The binder covers a broad, largely hydrophobic surface of carbon monoxide dehydrogenase from Sulfodiicoccus acidiphilus (the sequence may be one domain of it). A binder strand pairs with the edge of the target's sheet, while two binder helices lie against the sheet's face and the neighboring helices.

Target: MGVPNFPEKVASCFPGLNSINKEGDGYKISLRLGVGPIKGDFKATMKYSEVIEGKSVTINARGTGMSSNADLTARVELNDGTPLELKWAADVKVGGVLASVGSRMMEGVANKIVDELFQCLKGKLES

Starting minibinder, 65 residues: MKMTKTEEGGERTYRFEMEAKSLEDFMEQQFEAFRELAKEEPLGAMLLLLPDAAITFRFFRLRNN

The predicted pose of the binder on its target:
Amino acid sequence: MGVPNFPEKVASCFPGLNSINKEGDGYKISLRLGVGPIKGDFKATMKYSEVIEGKSVTINARGTGMSSNADLTARVELNDGTPLELKWAADVKVGGVLASVGSRMMEGVANKIVDELFQCLKGKLES
Amino acid sequence: MKMTKTEEGGERTYRFEMEAKSLEDFMEQQFEAFRELAKEEPLGAMLLLLPDAAITFRFFRLRNN
């Protein structure tokens, strides 16, 4: 188990994927979305660090889009036992214009995005 | 899943914490985190979703070996 190979296997599942390119020890990702209030170009960089294969990983990402910028730091820890235990913690810092959209429309868009992503990921896990 | 929010100046920080006992529970909590954040911060929500999906996929593949 080497460095996580996120982009090729799962990238096609993200709505609006325009490109994903390996860049140094990370990835540069571009999406073009047009689902309700989530629209326009999204650009992000992401890299893995502090990887303990099968146990834990730290992820740092930075993104821009929708007149905003964001930074993510996330940590996932897996205890592969019976029962399985997973811990996840993330900090998301957002600057720029606060998007205040109608919650009913955003709720529908968010559900659509996760449903499509989940079904796509399930398909890839089963193949 | 627990989300807490702090604000200072024009910067908003969202802290997420969760613990799951199955991969299905883990994915459901990640999607809940995405839905909650998307109500206020669409960019942050999209940024949160990308690495979470990749991590989930990788751990599920390793678990099933």

All structures and binding effects here are computed, not measured. Each candidate is built from the best design so far, the incumbent, and compared with it. Replacements are always in the binder.

A20 pairs its backbone with target L86, E41 touches target V94, and L50 meets target F14. Is the A20M, E41V, L50M candidate predicted to bind more poorly than the starting design? Yes, it is. The old contacts survive and M50 also reaches target I29, so contacts alone don't explain the drop.

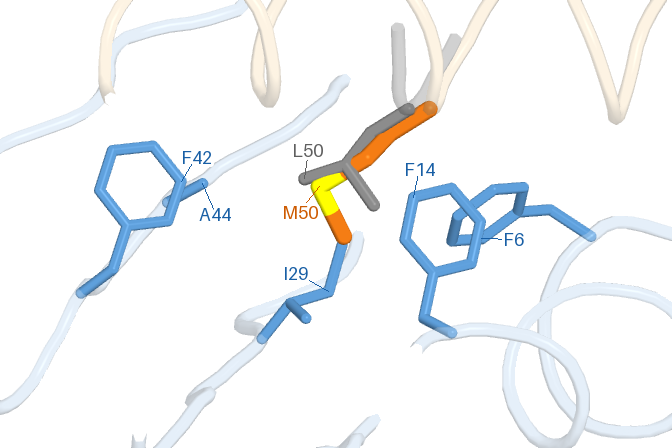
L50M near target F14 and I29, with the old side chain gray, the new one orange and target residues blue. Here and below, any dashes link polar atoms that lie close in one sampled model; the text counts only contacts that most of the models share.

F16 rests on target W88, A90 and V92, and A53 on target F14. Any predicted penalty from F16W and A53P? None, and no bonus either. Both keep their partners, suggesting that the sheet has room for a larger ring at binder position 16.

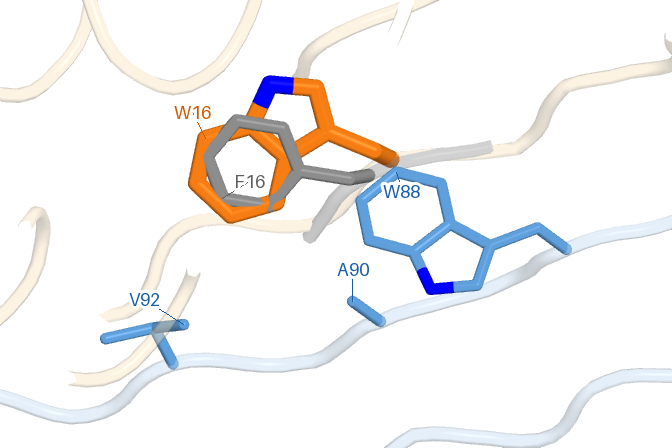
F16W beside target W88, A90 and V92.

M18 makes a backbone hydrogen bond with target W88, F31 leans on target V114 and F118, and R58 touches target P4. Do M18P, F31L and R58T make a weaker or stronger partner? Weaker, the prediction says. L31 loses target F118, T58 finds no steady contact, and the backbone bond disappears. Proline has no amide hydrogen to donate, making it a plausible culprit.

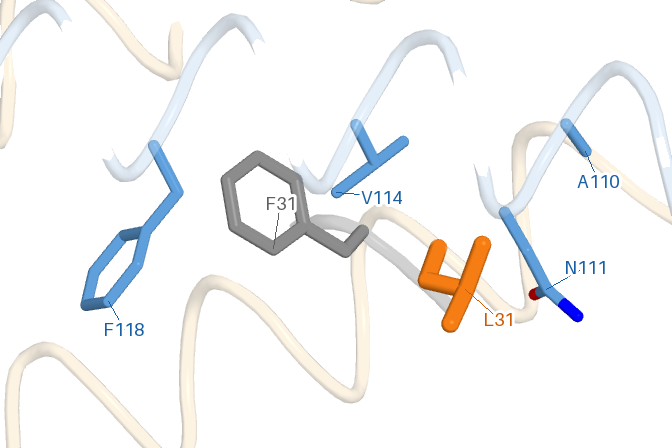
F31L with target V114 and F118.

L37 touches target V92, F57 meets target V10, K124 and L125, and F60 shares that L125. Do L37F, F57W and F60I give a stronger predicted partner? No, an equivalent one. Each keeps its neighbors, so these sites seem to accept different hydrophobic shapes.

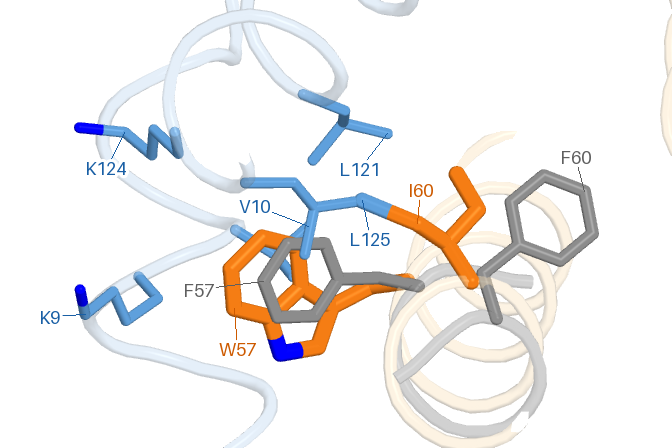
F57W and F60I near target V10, K124 and L125.

M18 lies against target W88, R58 touches target P4, and L62 grazes target G54. Is the M18I, R58I, L62I candidate a poorer binder in the model? No, an equivalent one. Unlike proline, I18 preserves the backbone bond. I58 loses target P4, apparently at little cost, while I62 settles against target G54.

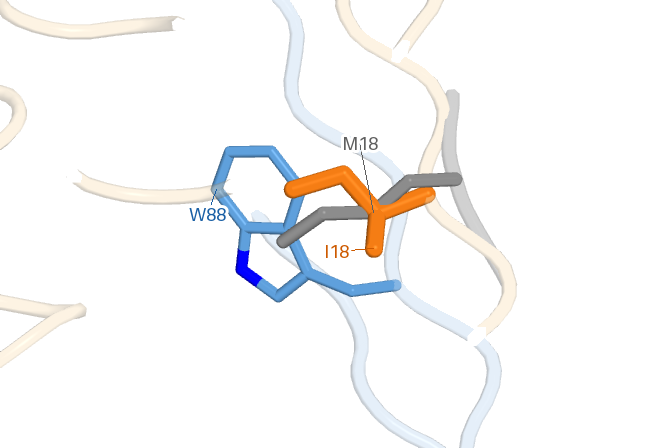
M18I beside target W88.

E11 touches target K93, and P51 sits against target M46, I59 and L72. Any computed penalty from E11V and P51V? None; it's a bonus, and this candidate becomes the incumbent. V11 still meets target K93, and V51 keeps target I59 and L72. Binder L48 and L49 now reach target L72 and F14, respectively. Removing a mid-helix proline may seat the helix better, although valine also suits the strand at position 11, and neither replacement is tested alone.

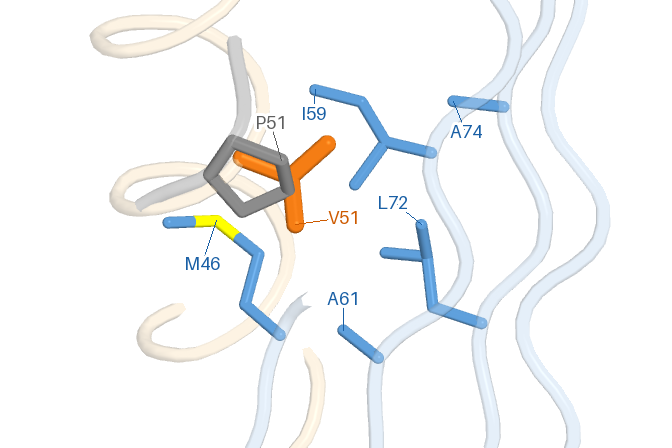
P51V among target M46, I59 and L72.

E19 touches target K87, A53 meets target F14, and F59 covers target S56, V57, V76 and L78. Do E19S, A53R and F59V make a weaker or stronger modelled partner? Apparently neither. S19 only brushes the target, and V59 retains just target V76, but R53 reaches target V10 and L117. Gains and losses may cancel.

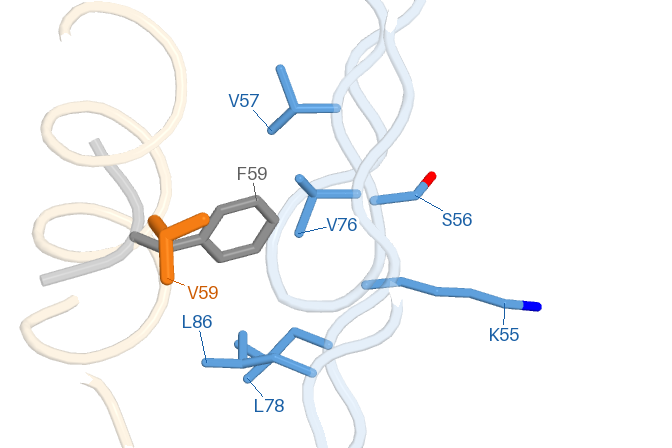
F59V with target S56, V57, V76 and L78.

M18 meets target W88 through both backbone and side chain, and A54 touches target M46. Do M18G and A54D give a stronger predicted partner? No, an equivalent one. G18 keeps the backbone bond, binder M1 now touches target W88, and D54 hydrogen-bonds to target Y48. That bond may offset the cost of placing a charge among hydrophobic residues.

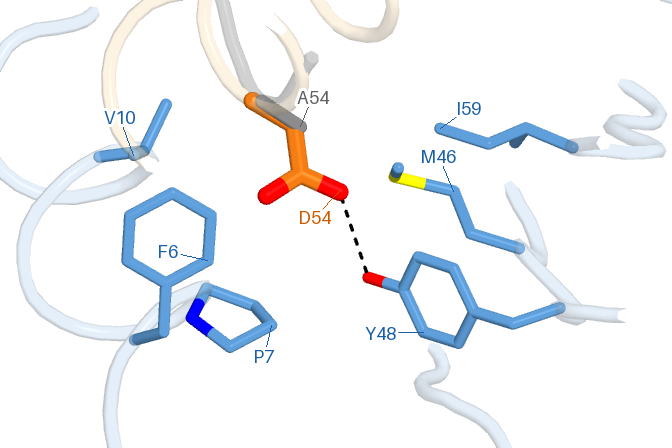
A54D near target M46 and Y48.

A20 pairs with target L86, S22 skims target L84 and L86, and L50 nestles against target F14 and I29. Is the A20L, S22D, L50F candidate predicted to be a poorer binder? Yes, far poorer. The pose shifts: L20 and D22 have no steady contacts, F50 lands on target L121, and binder F26 leaves target V76, L86 and W88. Extra bulk at binder position 20 or 50 may prevent the original fit.

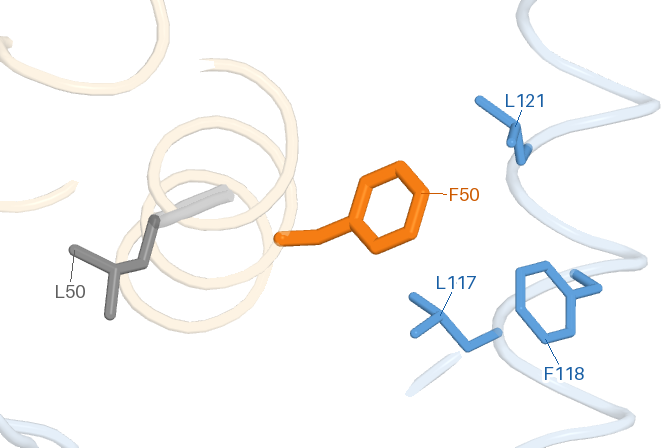
L50F with target L117, F118 and L121, the old binder laid onto the new pose.

F59 spans target S56, V57, V76 and L78, while F60 touches target L125. Any predicted penalty from F59L and F60S? None, nor any bonus. L59 switches to target L86, and S60 still meets target L125. Neither aromatic ring seems essential.

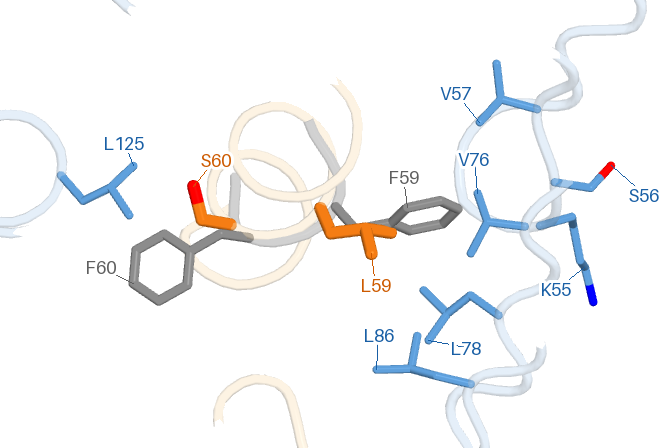
F59L and F60S near target V76, L86 and L125.

R12 pairs with target V94 and lies along target L98, L50 contacts target F14 and I29, and D52 hydrogen-bonds to target W88. Do R12K, L50K and D52E make a weaker or stronger partner? Weaker, by the calculation. K12 keeps the pairing but loses target L98, E52 touches target W88 without the hydrogen bond, and K50 sits against target F14 and L31. Placing lysine in those oily surroundings probably costs something.

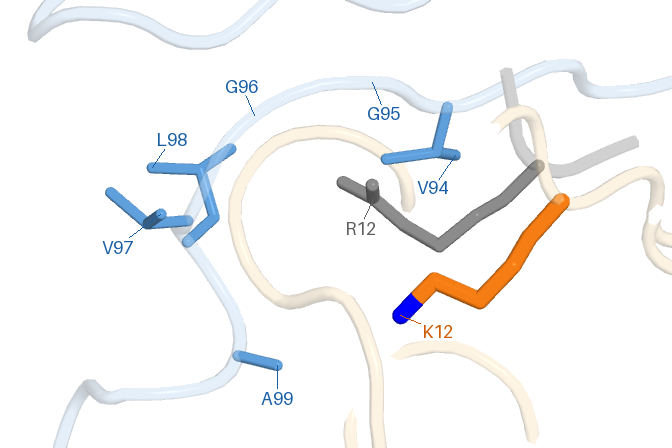
R12K alongside target V94, G96 and L98.

R15 forms a salt bridge with target D91, and I55 touches target I59 and V76. Do R15H and I55L give a stronger computed partner? No, an equivalent one. H15 hydrogen-bonds to target D91 and the backbone of target A90, perhaps making up for the bridge. L55 keeps its neighbors and adds target V57.

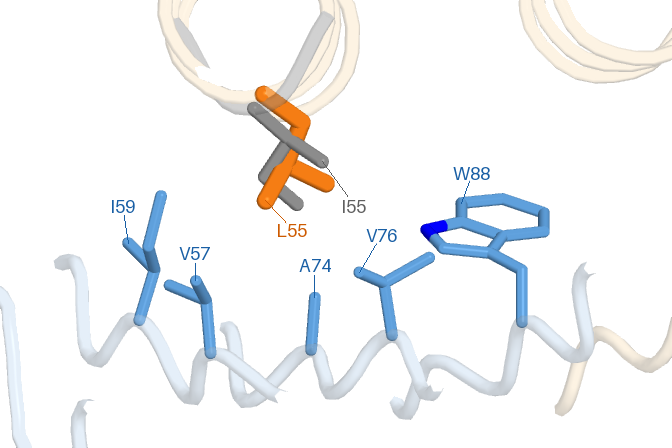
I55L among target V57, I59 and V76.

A53 touches target F14, F59 covers target S56, V57, V76 and L78, and R63 meets target L84. Is the A53L, F59V, R63L candidate predicted to bind more poorly? No, it binds better in the model and takes over as incumbent. L53 reaches target F6, V10 and L121, V59 moves to target L86, and L63 meets target L78 and L84. F59V has already appeared in a neutral candidate, so the leucines, which cover hydrophobic surface, are the likelier contributors, though neither is isolated.

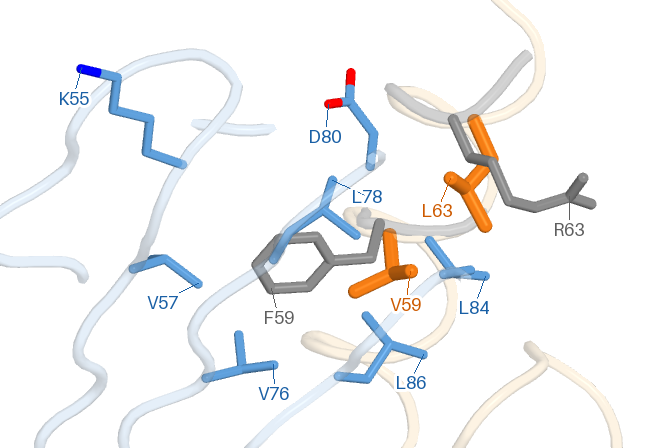
F59V and R63L near target L78, L84 and L86.

T13 touches target K93, R35 grazes target A110, N111 and V114, and V59 meets target L86. Any modelled penalty from T13E, R35N and V59Y? Yes, there is one. N35 stays marginal, Y59 shifts to target V57, V76 and L78, and E13 sits near target D91. Those like charges may repel. Phenylalanine is tolerated at binder position 59, so ring size alone is an unlikely cause.

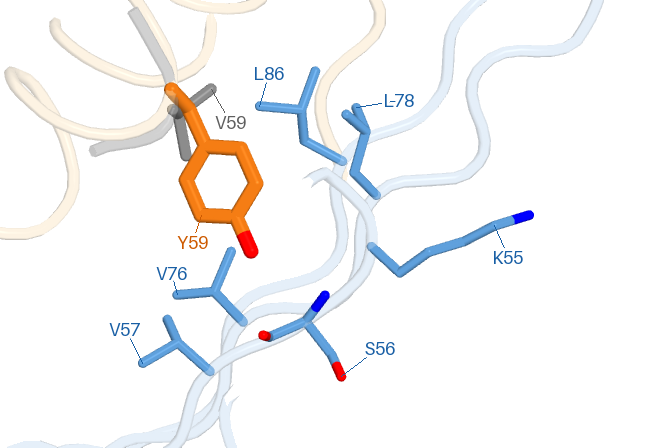
V59Y with target V57, V76, L78 and L86.

R12 bonds to the backbones of target V94 and G96 and touches target L98. E19 meets target K87, and F57 rests on target N5, P7 and V10. Do R12Q, E19K and F57N make a weaker or stronger predicted partner? Weaker, it appears. Q12 keeps only the pairing with target V94, and N57 meets target F6 and V10. K19 gains a salt bridge to target E85, which seemingly cannot repay the lost arginine contacts and aromatic ring.

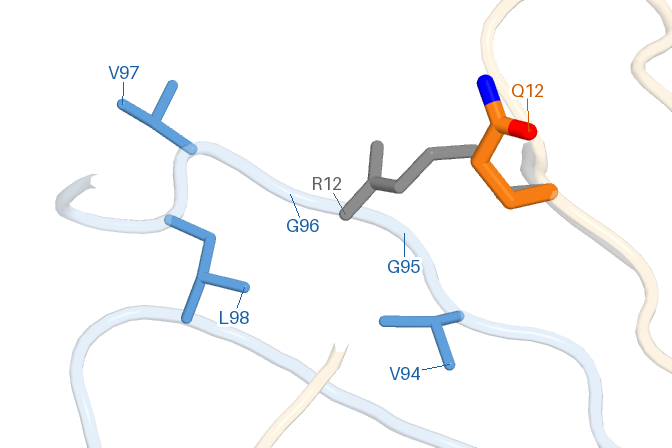
R12Q beside target V94, G96 and L98.

M18 still lies against target W88, and K21 brushes target L84. Do M18G and K21S give a stronger predicted partner? No, an equivalent one. S21 remains peripheral, G18 holds the backbone bond, and binder M1 again reaches target W88. The backbone at binder position 18 seems to matter more than its side chain.

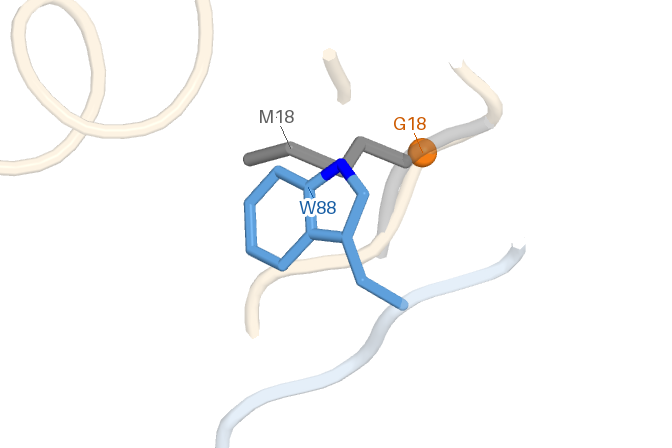
M18G next to target W88.

F34 contacts target A110, I113 and V114, L50 meets target F14 and I29, and D52 now only skims target W88. Is the F34Y, L50Y, D52N candidate a poorer binder in the model? Yes, it is. Y34 loses target I113 but hydrogen-bonds to the backbone of target A110, N52 bonds to target W88, and Y50 adds target A11 and M46. Crowding or burial of polar groups may outweigh these additions.

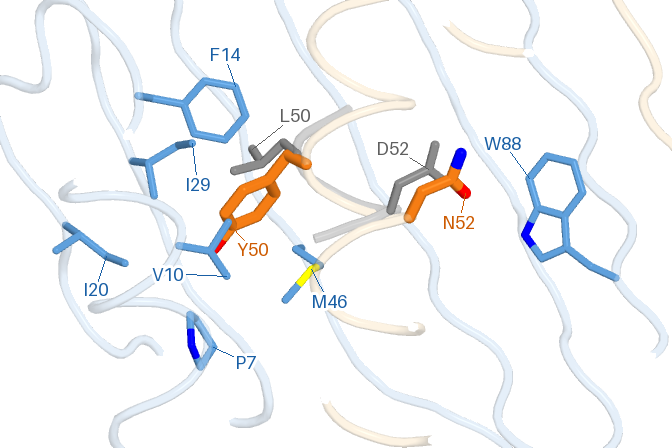
L50Y and D52N with target F14, I29, M46 and W88.

S22 skims target L84 and L86, while L62 touches target G54 and L78. Any predicted penalty from S22H and L62I? None, and no bonus. Contacts are unchanged, as might be expected for a peripheral loop position and a swap between similar side chains.

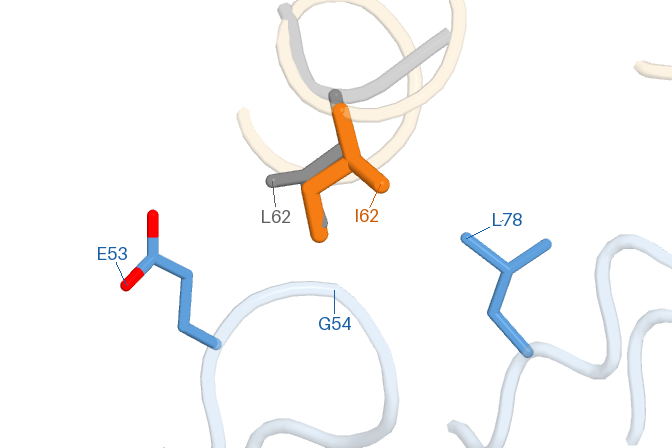
L62I near target G54 and L78.

The best design overall carries E11V, P51V, A53L, F59V and R63L. It is predicted to bind better than the start, with a confidently modelled interface.

Final sequence: MKMTKTEEGGVRTYRFEMEAKSLEDFMEQQFEAFRELAKEEPLGAMLLLLVDLAITFRVFRLLNN

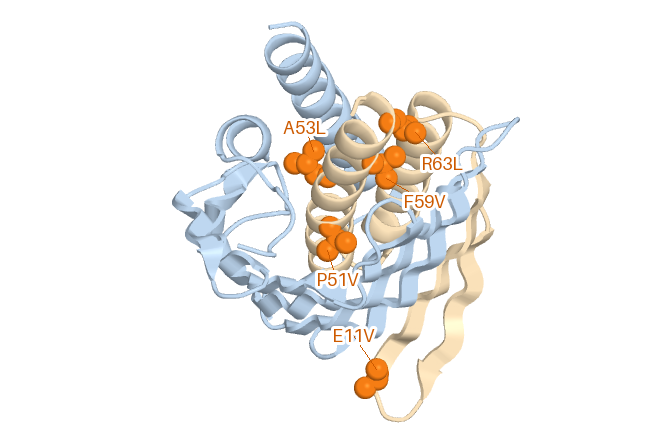
The final complex, with the target pale blue, the binder pale orange and side chains that differ from the start as orange spheres.

The predictions favor a binder strand whose positions 12, 14, 16, 18 and 20 pair with target V94, V92, A90, W88 and L86. Along it, they favor arginine at 12, a hydrogen-bonding partner for target D91 at 15, an aromatic at 16 and a small alanine at 20. Proline at 18 and an acid at 13 look best avoided.

In the helices, they favor hydrophobic coverage. Binder F26, F31 and F34 cover target W88, F118 and V114, while binder L43 and L47 lie on the sheet, though only F31 and F34 among these are ever varied. The modelled gains come with valine at binder positions 11 and 51 and leucine at 53 and 63. A large hydrophobic residue suits 57, while 59, 60 and 62 are more forgiving. Leucine is the safest choice at 50: methionine, phenylalanine, lysine and tyrosine all appear in weaker predicted binders, always alongside other replacements. Extra contacts or hydrogen bonds alone do not ensure a better prediction.